The target was a VOC family protein from Pseudoalteromonas.

Target sequence: MSNPFHLSLVVPELRLSEEFYVNFLGCKKGRDTGKWIDIIFFGHQLTLHQETETMKAQSIDHFGVILEKAEWLSIIQKVEVDTLPFVLPPNEKTNDDNSESGKFIINDPAGNLIEFKFYKKSPLIIVS

Starting nanobody, numbered sequentially along its chain: QVQLQESGGGLVEAGGSLRLSCLGSGLISDYLLIGWFRQAPGKEREFVASIWIRNGKTNYADSVKGRFTISRDNAKNTVYLQMSSLKPEDTAVYYCAGFHKIPHLVWGQGTQVTVSS

A model of the two together, with the target as the first chain:
Amino acid sequence: MSNPFHLSLVVPELRLSEEFYVNFLGCKKGRDTGKWIDIIFFGHQLTLHQETETMKAQSIDHFGVILEKAEWLSIIQKVEVDTLPFVLPPNEKTNDDNSESGKFIINDPAGNLIEFKFYKKSPLIIVS
Amino acid sequence: QVQLQESGGGLVEAGGSLRLSCLGSGLISDYLLIGWFRQAPGKEREFVASIWIRNGKTNYADSVKGRFTISRDNAKNTVYLQMSSLKPEDTAVYYCAGFHKIPHLVWGQGTQVTVSS
Repeated sequence: MSNPFHLSLVVPELRLSEEFYVNFLGCKKGRDTGKWIDIIFFGHQLTLHQETETMKAQSIDHFGVILEKAEWLSIIQKVEVDTLPFVLPPNEKTNDDNSESGKFIINDPAGNLIEFKFYKKSPLIIVS
Repeated sequence: QVQLQESGGGLVEAGGSLRLSCLGSGLISDYLLIGWFRQAPGKEREFVASIWIRNGKTNYADSVKGRFTISRDNAKNTVYLQMSSLKPEDTAVYYCAGFHKIPHLVWGQGTQVTVSS
């Protein structure tokens, strides 16, 4: 395994955010100190901190993960069964090379935007 | 404005029972999950129990497991916390809070529970 990504978020109510990531999205929890917890977010470390008078949330645009299509679809099913609104409804497209991709966006309890994507053919990031 | 409102607090003897209610100005079916929290004087707010509104799945803090039961009644638009075998250390202001599906955290104003020895 290469180096996993780390993201830290400050949230207004830690235990409600925990319920979403662990029980709704199916992530596993790592360490839990009561003031912050680690979520194993699809192989990456997402640390959630309880908001305090001295620790306030910073705004980020969004974060997310690229999944296999089957898992991408399974999350859509969870969102639809519980009638959670999409911020961006699932959409699929055929890319210029005839490969397929898709994305959708939902909120977590704190209002953070989470983008879930799939690529049938992984994009090339660097060409020489 | 959307709010949650607690009721049912009061004074109760140790070993007694009390039921708290959490009623929303909107439908509770518009929530993904609703929970109960409590705060004793001079202490940090702590989690008590939560319920996933659609499927009724519950979680409890270890300190209340086996004594407290969270439930929902969609027809009455209410989430309940049934407290039994109450102890003086359960004395606190109890709050309900929820994750609304149009995402924001909603808190109630709190209801006092006092358990006398």

All structures and binding effects described here were predicted by computation, and none was measured experimentally.

The K57R/G98M mutant ranked far worse than the starting nanobody, which served as the reference. K57 in CDR2 had only grazed target N23, and G98 in CDR3 had only grazed target L16. The mutant could not be placed reliably on the target. Methionine may have been too large for the glycine's site, but the two mutations were not separated.

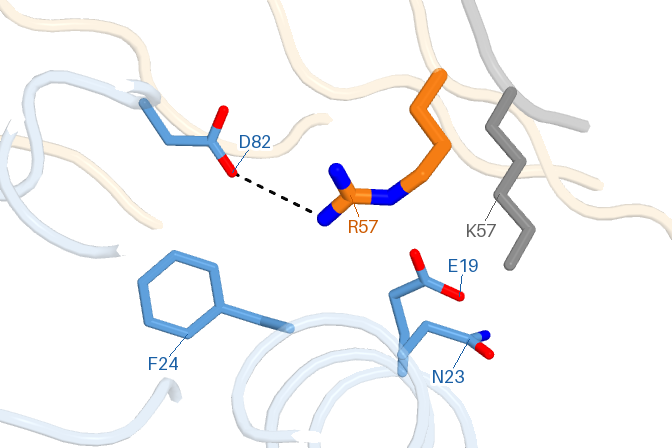
K57R with target E19, N23, F24 and D82, showing the old side chain in gray, the new one in orange and target residues in blue. In every panel, a dashed line is a polar contact in that particular model; the text counts only contacts that most of the models share.

G98N alone gave a large predicted loss. It too yielded no dependable binding geometry. A change at this position was thus enough to disrupt the model, suggesting that the site beside target L16 needed glycine's small size or backbone flexibility.

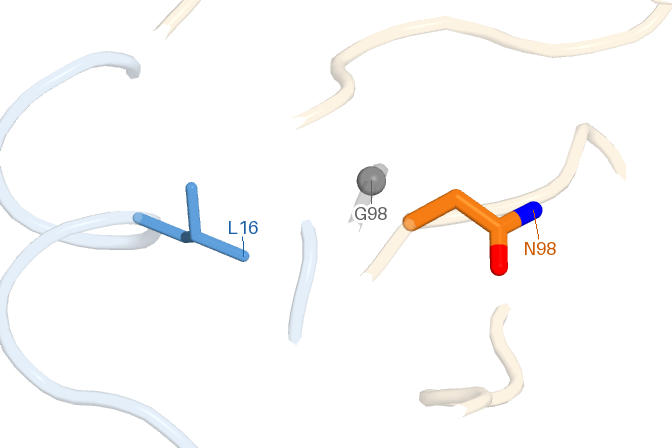
G98N beside target L16.

S50H, in CDR2, was predicted to destabilize the complex strongly. Histidine kept the serine's hydrogen bond to target E19 and also packed against that residue, while binder K101 lost its packing on target T83. These contacts hardly explained so large a loss, although a bulky ring may have shifted the fit against the target helix.

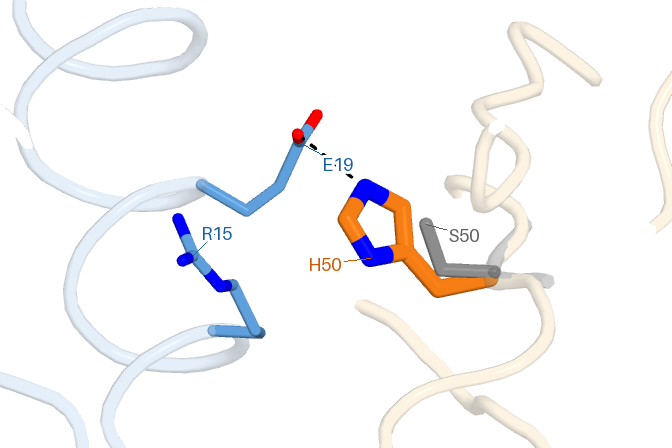
S50H with target R15 and E19.

The L32R/K101H mutant was a much poorer predicted binder. In the reference, L32 in CDR1 lay against target D82 and L84. K101 in CDR3 hydrogen-bonded to target T83 and the D82 backbone, and packed against T83 and P85. No reliable complex emerged once both were replaced, so neither mutation could be singled out.

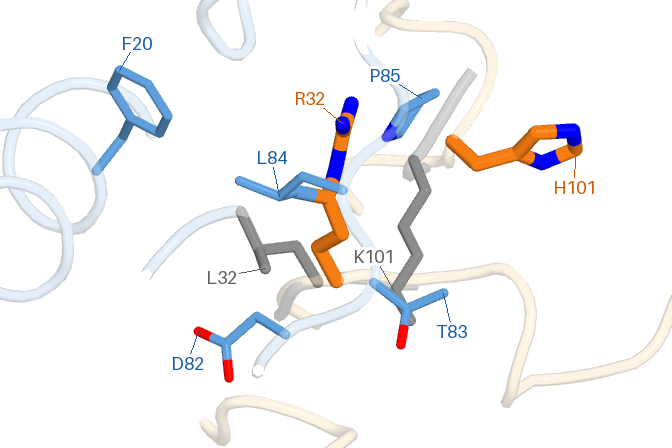
L32R/K101H with target F20, D82, T83, L84 and P85.

L105K, in CDR3, ranked worse. Leucine had rested against target P12, whereas lysine made only marginal contact. The nonpolar proline ring probably suited a hydrophobic partner better than a flexible, charged one.

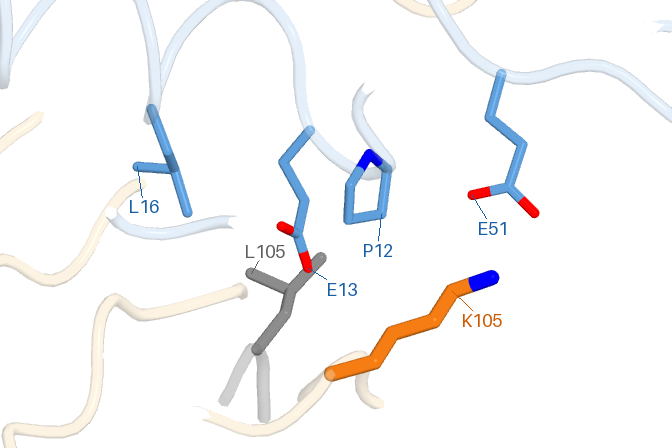
L105K with target P12, E13, L16 and E51.

K101R produced a predicted loss. Arginine retained the hydrogen bond to target T83 and the packing on T83 and P85, but not the hydrogen bond to the D82 backbone. Binder R54 also lost its salt bridge to target D82. Positive charge alone therefore seemed insufficient, with lysine's smaller tip apparently fitting this site better.

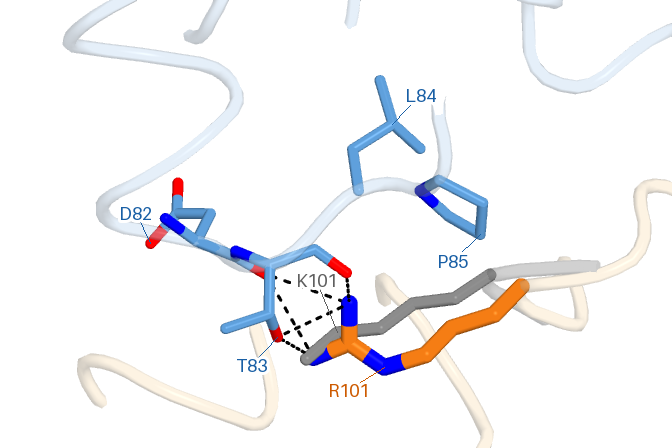
K101R with target D82, T83, L84 and P85.

I34V/W52F ranked better and became the reference. In CDR2, W52 had packed against target E19 and F24, while F52 lay against N23 and F24. Binder S50 gained packing on target E19, although binder F37 lost its packing on target L16, and binder R54 lost both its packing on target V81 and its D82 salt bridge. Position 34 in CDR1 made no consistent target contact with either side chain. The smaller ring may have fitted the helix surface better, but an indirect contribution from I34V could not be excluded.

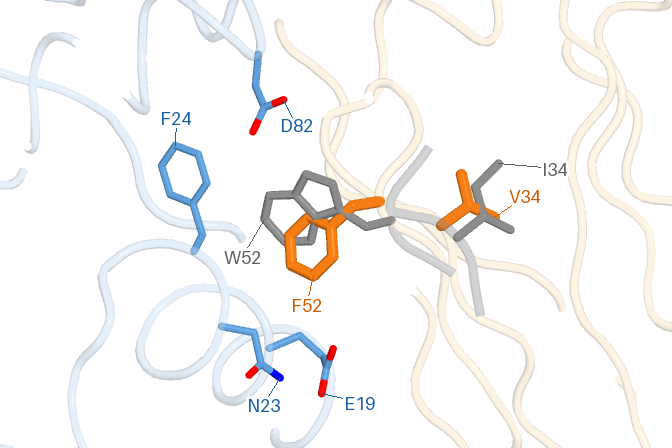
I34V/W52F with target E19, N23, F24 and D82.

F99W, in CDR3, was predicted to destabilize the complex. Phenylalanine had sat among target F20, L84, N107, D108 and P109. Tryptophan kept these contacts except N107, and binder L32 lost its packing on target F20. The larger ring may have crowded this partly hydrophobic site.

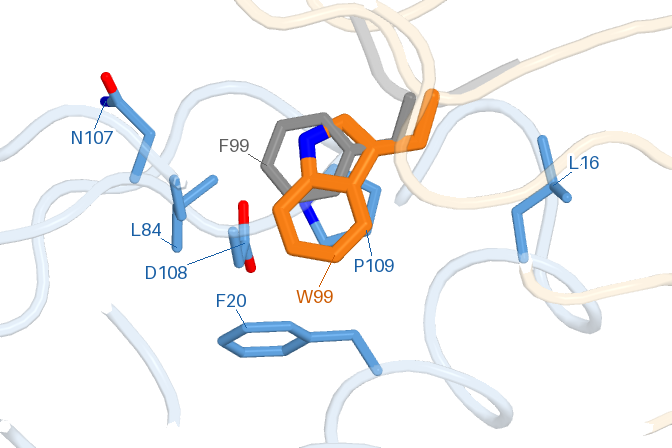
F99W with target F20, L84, N107, D108 and P109.

N55T/F99Y gave a predicted gain, and both mutations were carried forward. T55 in CDR2 lightly touched target V81 and D82, where asparagine had made no lasting contact. Y99 kept only target P109 among the phenylalanine's packing partners. Binder F37 regained target L16, and binder K57 and K101 formed hydrogen bonds to the target backbone at N23 and D82, respectively. Binder H104, however, lost its contacts with target N107 and G111. The gain may have reflected a wider settling of the interface and could not be assigned to either mutation.

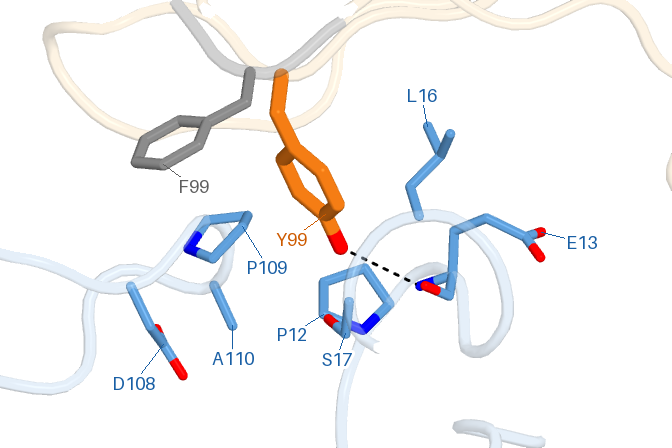
F99Y with target P12, L16, D108 and P109.

P103R, in CDR3, was predicted to stabilize the complex and entered the reference. Proline had packed against target N107 and G111, whereas arginine had no persistent target partner. Binder R45 gained a hydrogen bond to the target P12 backbone, and binder R54 recovered its packing on target V81 and its D82 salt bridge. Meanwhile, binder S50 lost its hydrogen bond to target E19, and binder K57 its contacts with target N23. The benefit was presumably indirect, perhaps arising from a freer loop or from added positive charge near an acidic surface.

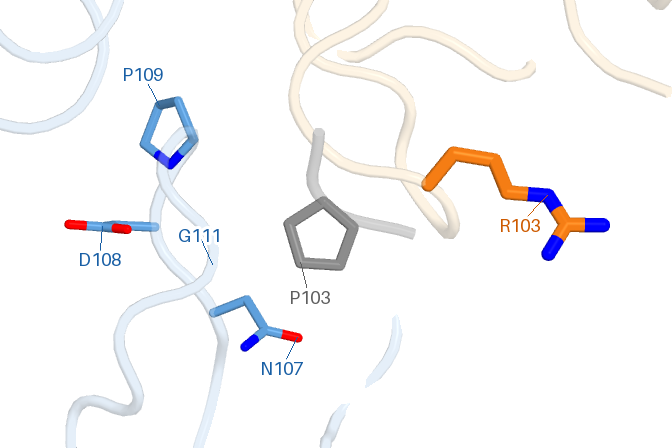
P103R with target N107, D108, P109 and G111.

I28L/H104L left the ranking essentially unchanged and was not retained. Position 28 in CDR1 had no regular target contact before or after. In CDR3, leucine preserved the histidine's packing on target N107 but lost the N107 hydrogen bond and the G111 contact. The backbone hydrogen bond between binder L105 and target P109 also disappeared, suggesting that these interactions were dispensable or that their loss was offset.

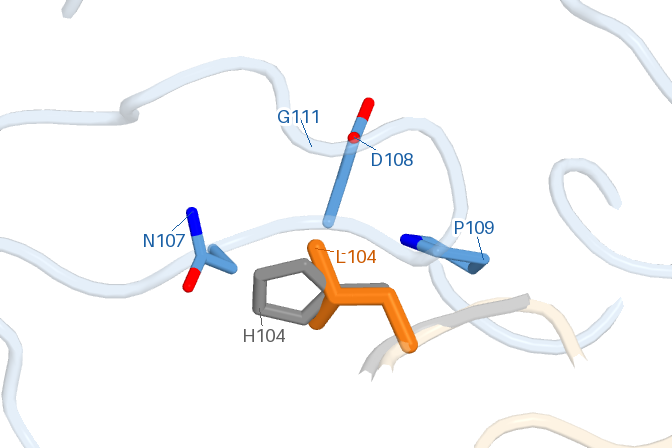
H104L with target N107, D108, P109 and G111.

A large predicted loss followed L33Y/Y99R. L33 in CDR1 had packed against target L16 and E19. In the current reference, Y99 contacted target F20, L84, D108 and P109 and hydrogen-bonded to the N107 backbone. The mutant had no trustworthy bound arrangement. Extra bulk at 33, a charge in the partly nonpolar site at 99, or both could have been responsible.

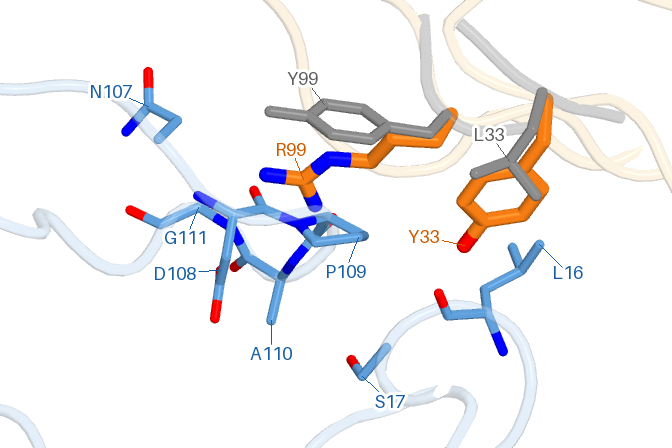
L33Y/Y99R laid onto the reference pose, with target L16, S17, N107, D108 and P109.

N59R, in CDR2, ranked about level with the reference, which was kept. Asparagine's hydrogen bond to target E19 gave way to salt bridges with E18 and E19, and packing on E19 persisted. The new charge pairs may have done little more than repay the cost of shedding water.

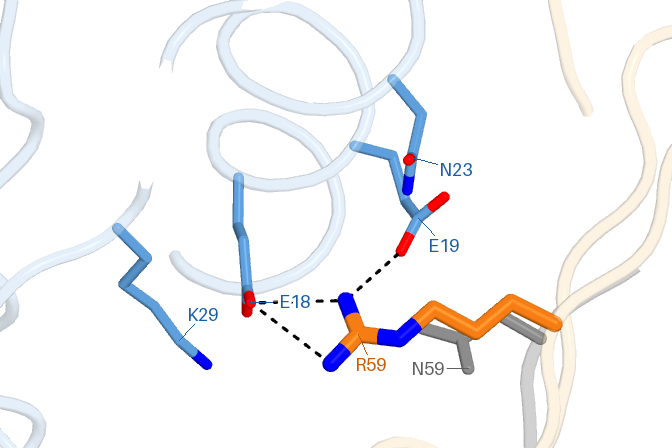
N59R with target E18, E19, N23 and K29.

S50R/K101Q ranked far worse. In the reference, S50 only brushed target E19, while K101 hydrogen-bonded to target T83 and the D82 backbone and lay along T83, L84 and P85. The mutant's placement was too uncertain to assign contacts. Crowding at 50 and removal of the lysine were both plausible causes, given the earlier S50H and K101R results.

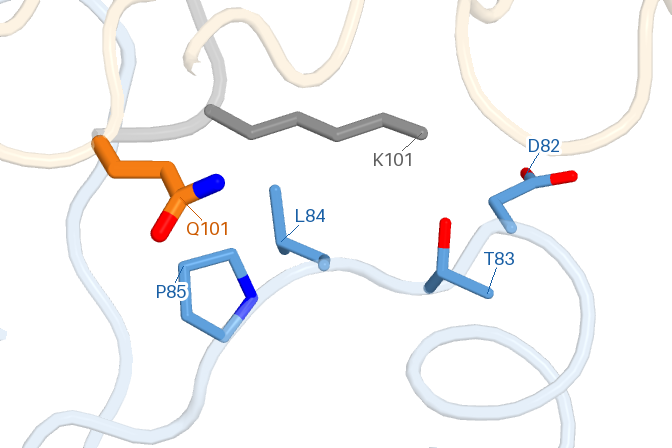
K101Q with target D82, T83, L84 and P85.

R54E, in CDR2, made the nanobody a poorer predicted binder. Glutamate still touched target D82 but lost the salt bridge to it and the packing on V81. Other contacts shifted in both directions: for example, binder S50 regained its hydrogen bond to target E19, while binder R45 lost its bond to the target P12 backbone. Placing a negative charge beside an aspartate was the likeliest cause of the loss.

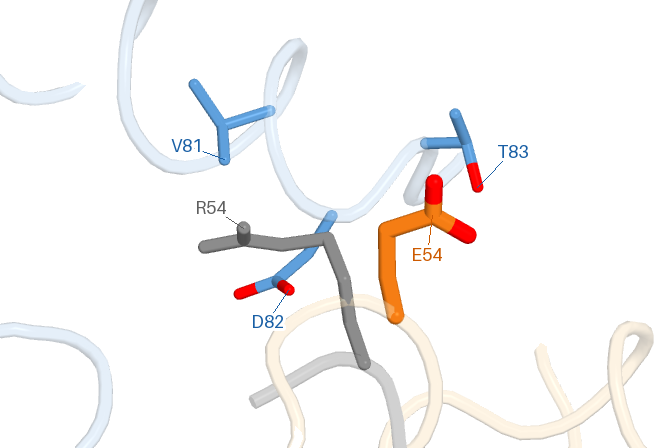
R54E with target V81, D82 and T83.

N59D/Y99F brought no appreciable predicted change and was not adopted. D59 still packed against target E19 but exchanged a hydrogen bond for a close approach of like charges. F99 kept the tyrosine's packing without its hydrogen bond to the target N107 backbone, and binder F37 lost its packing on target L16. Unless the mutations offset each other, the ring at 99 seemed to matter more than its hydroxyl.

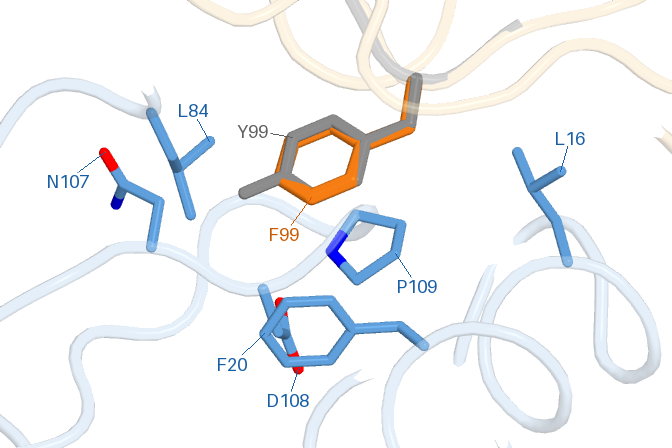
Y99F with target F20, L84, N107, D108 and P109.

The best design overall carried I34V/W52F/N55T/F99Y/P103R. It ranked far better than the starting nanobody, and its interface was predicted with confidence.

Final sequence: QVQLQESGGGLVEAGGSLRLSCLGSGLISDYLLVGWFRQAPGKEREFVASIFIRTGKTNYADSVKGRFTISRDNAKNTVYLQMSSLKPEDTAVYYCAGYHKIRHLVWGQGTQVTVSS

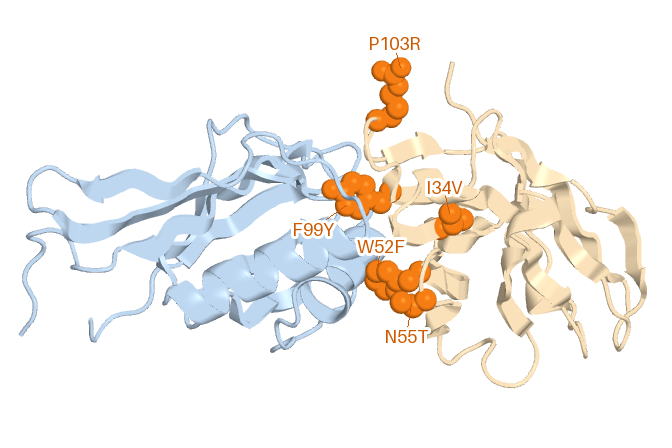
The whole final complex, with the target in pale blue, the binder in pale orange and the side chains that differ from the start as orange spheres.

Taken together, the predictions favored a binder that covered the target helix from R15 to F24 with nonpolar side chains and met the flanking acidic residues with positive charge. Binder L32, L33, F37, F47 and F52 lined that helix, while binder R45 and R54 paired with target E13 and D82, respectively. In CDR3, the favored residues were lysine at 101 for target D82 to P85, leucine at 105 for target P12, and phenylalanine or tyrosine at 99 for the site around target F20, L84 and P109. Arginine was preferred to proline at 103 despite lacking a steady contact. Support for F52 came only together with V34, and the framework contacts were never tested by mutation.

Binder positions 59 and 104 appeared tolerant, and added salt bridges at 59 brought no predicted gain. The changes to avoid, according to the predictions, were replacing G98, putting a bulky residue at 50, enlarging the ring at 99 to tryptophan, exchanging K101 even for arginine, placing lysine at 105, and reversing the charge at 54.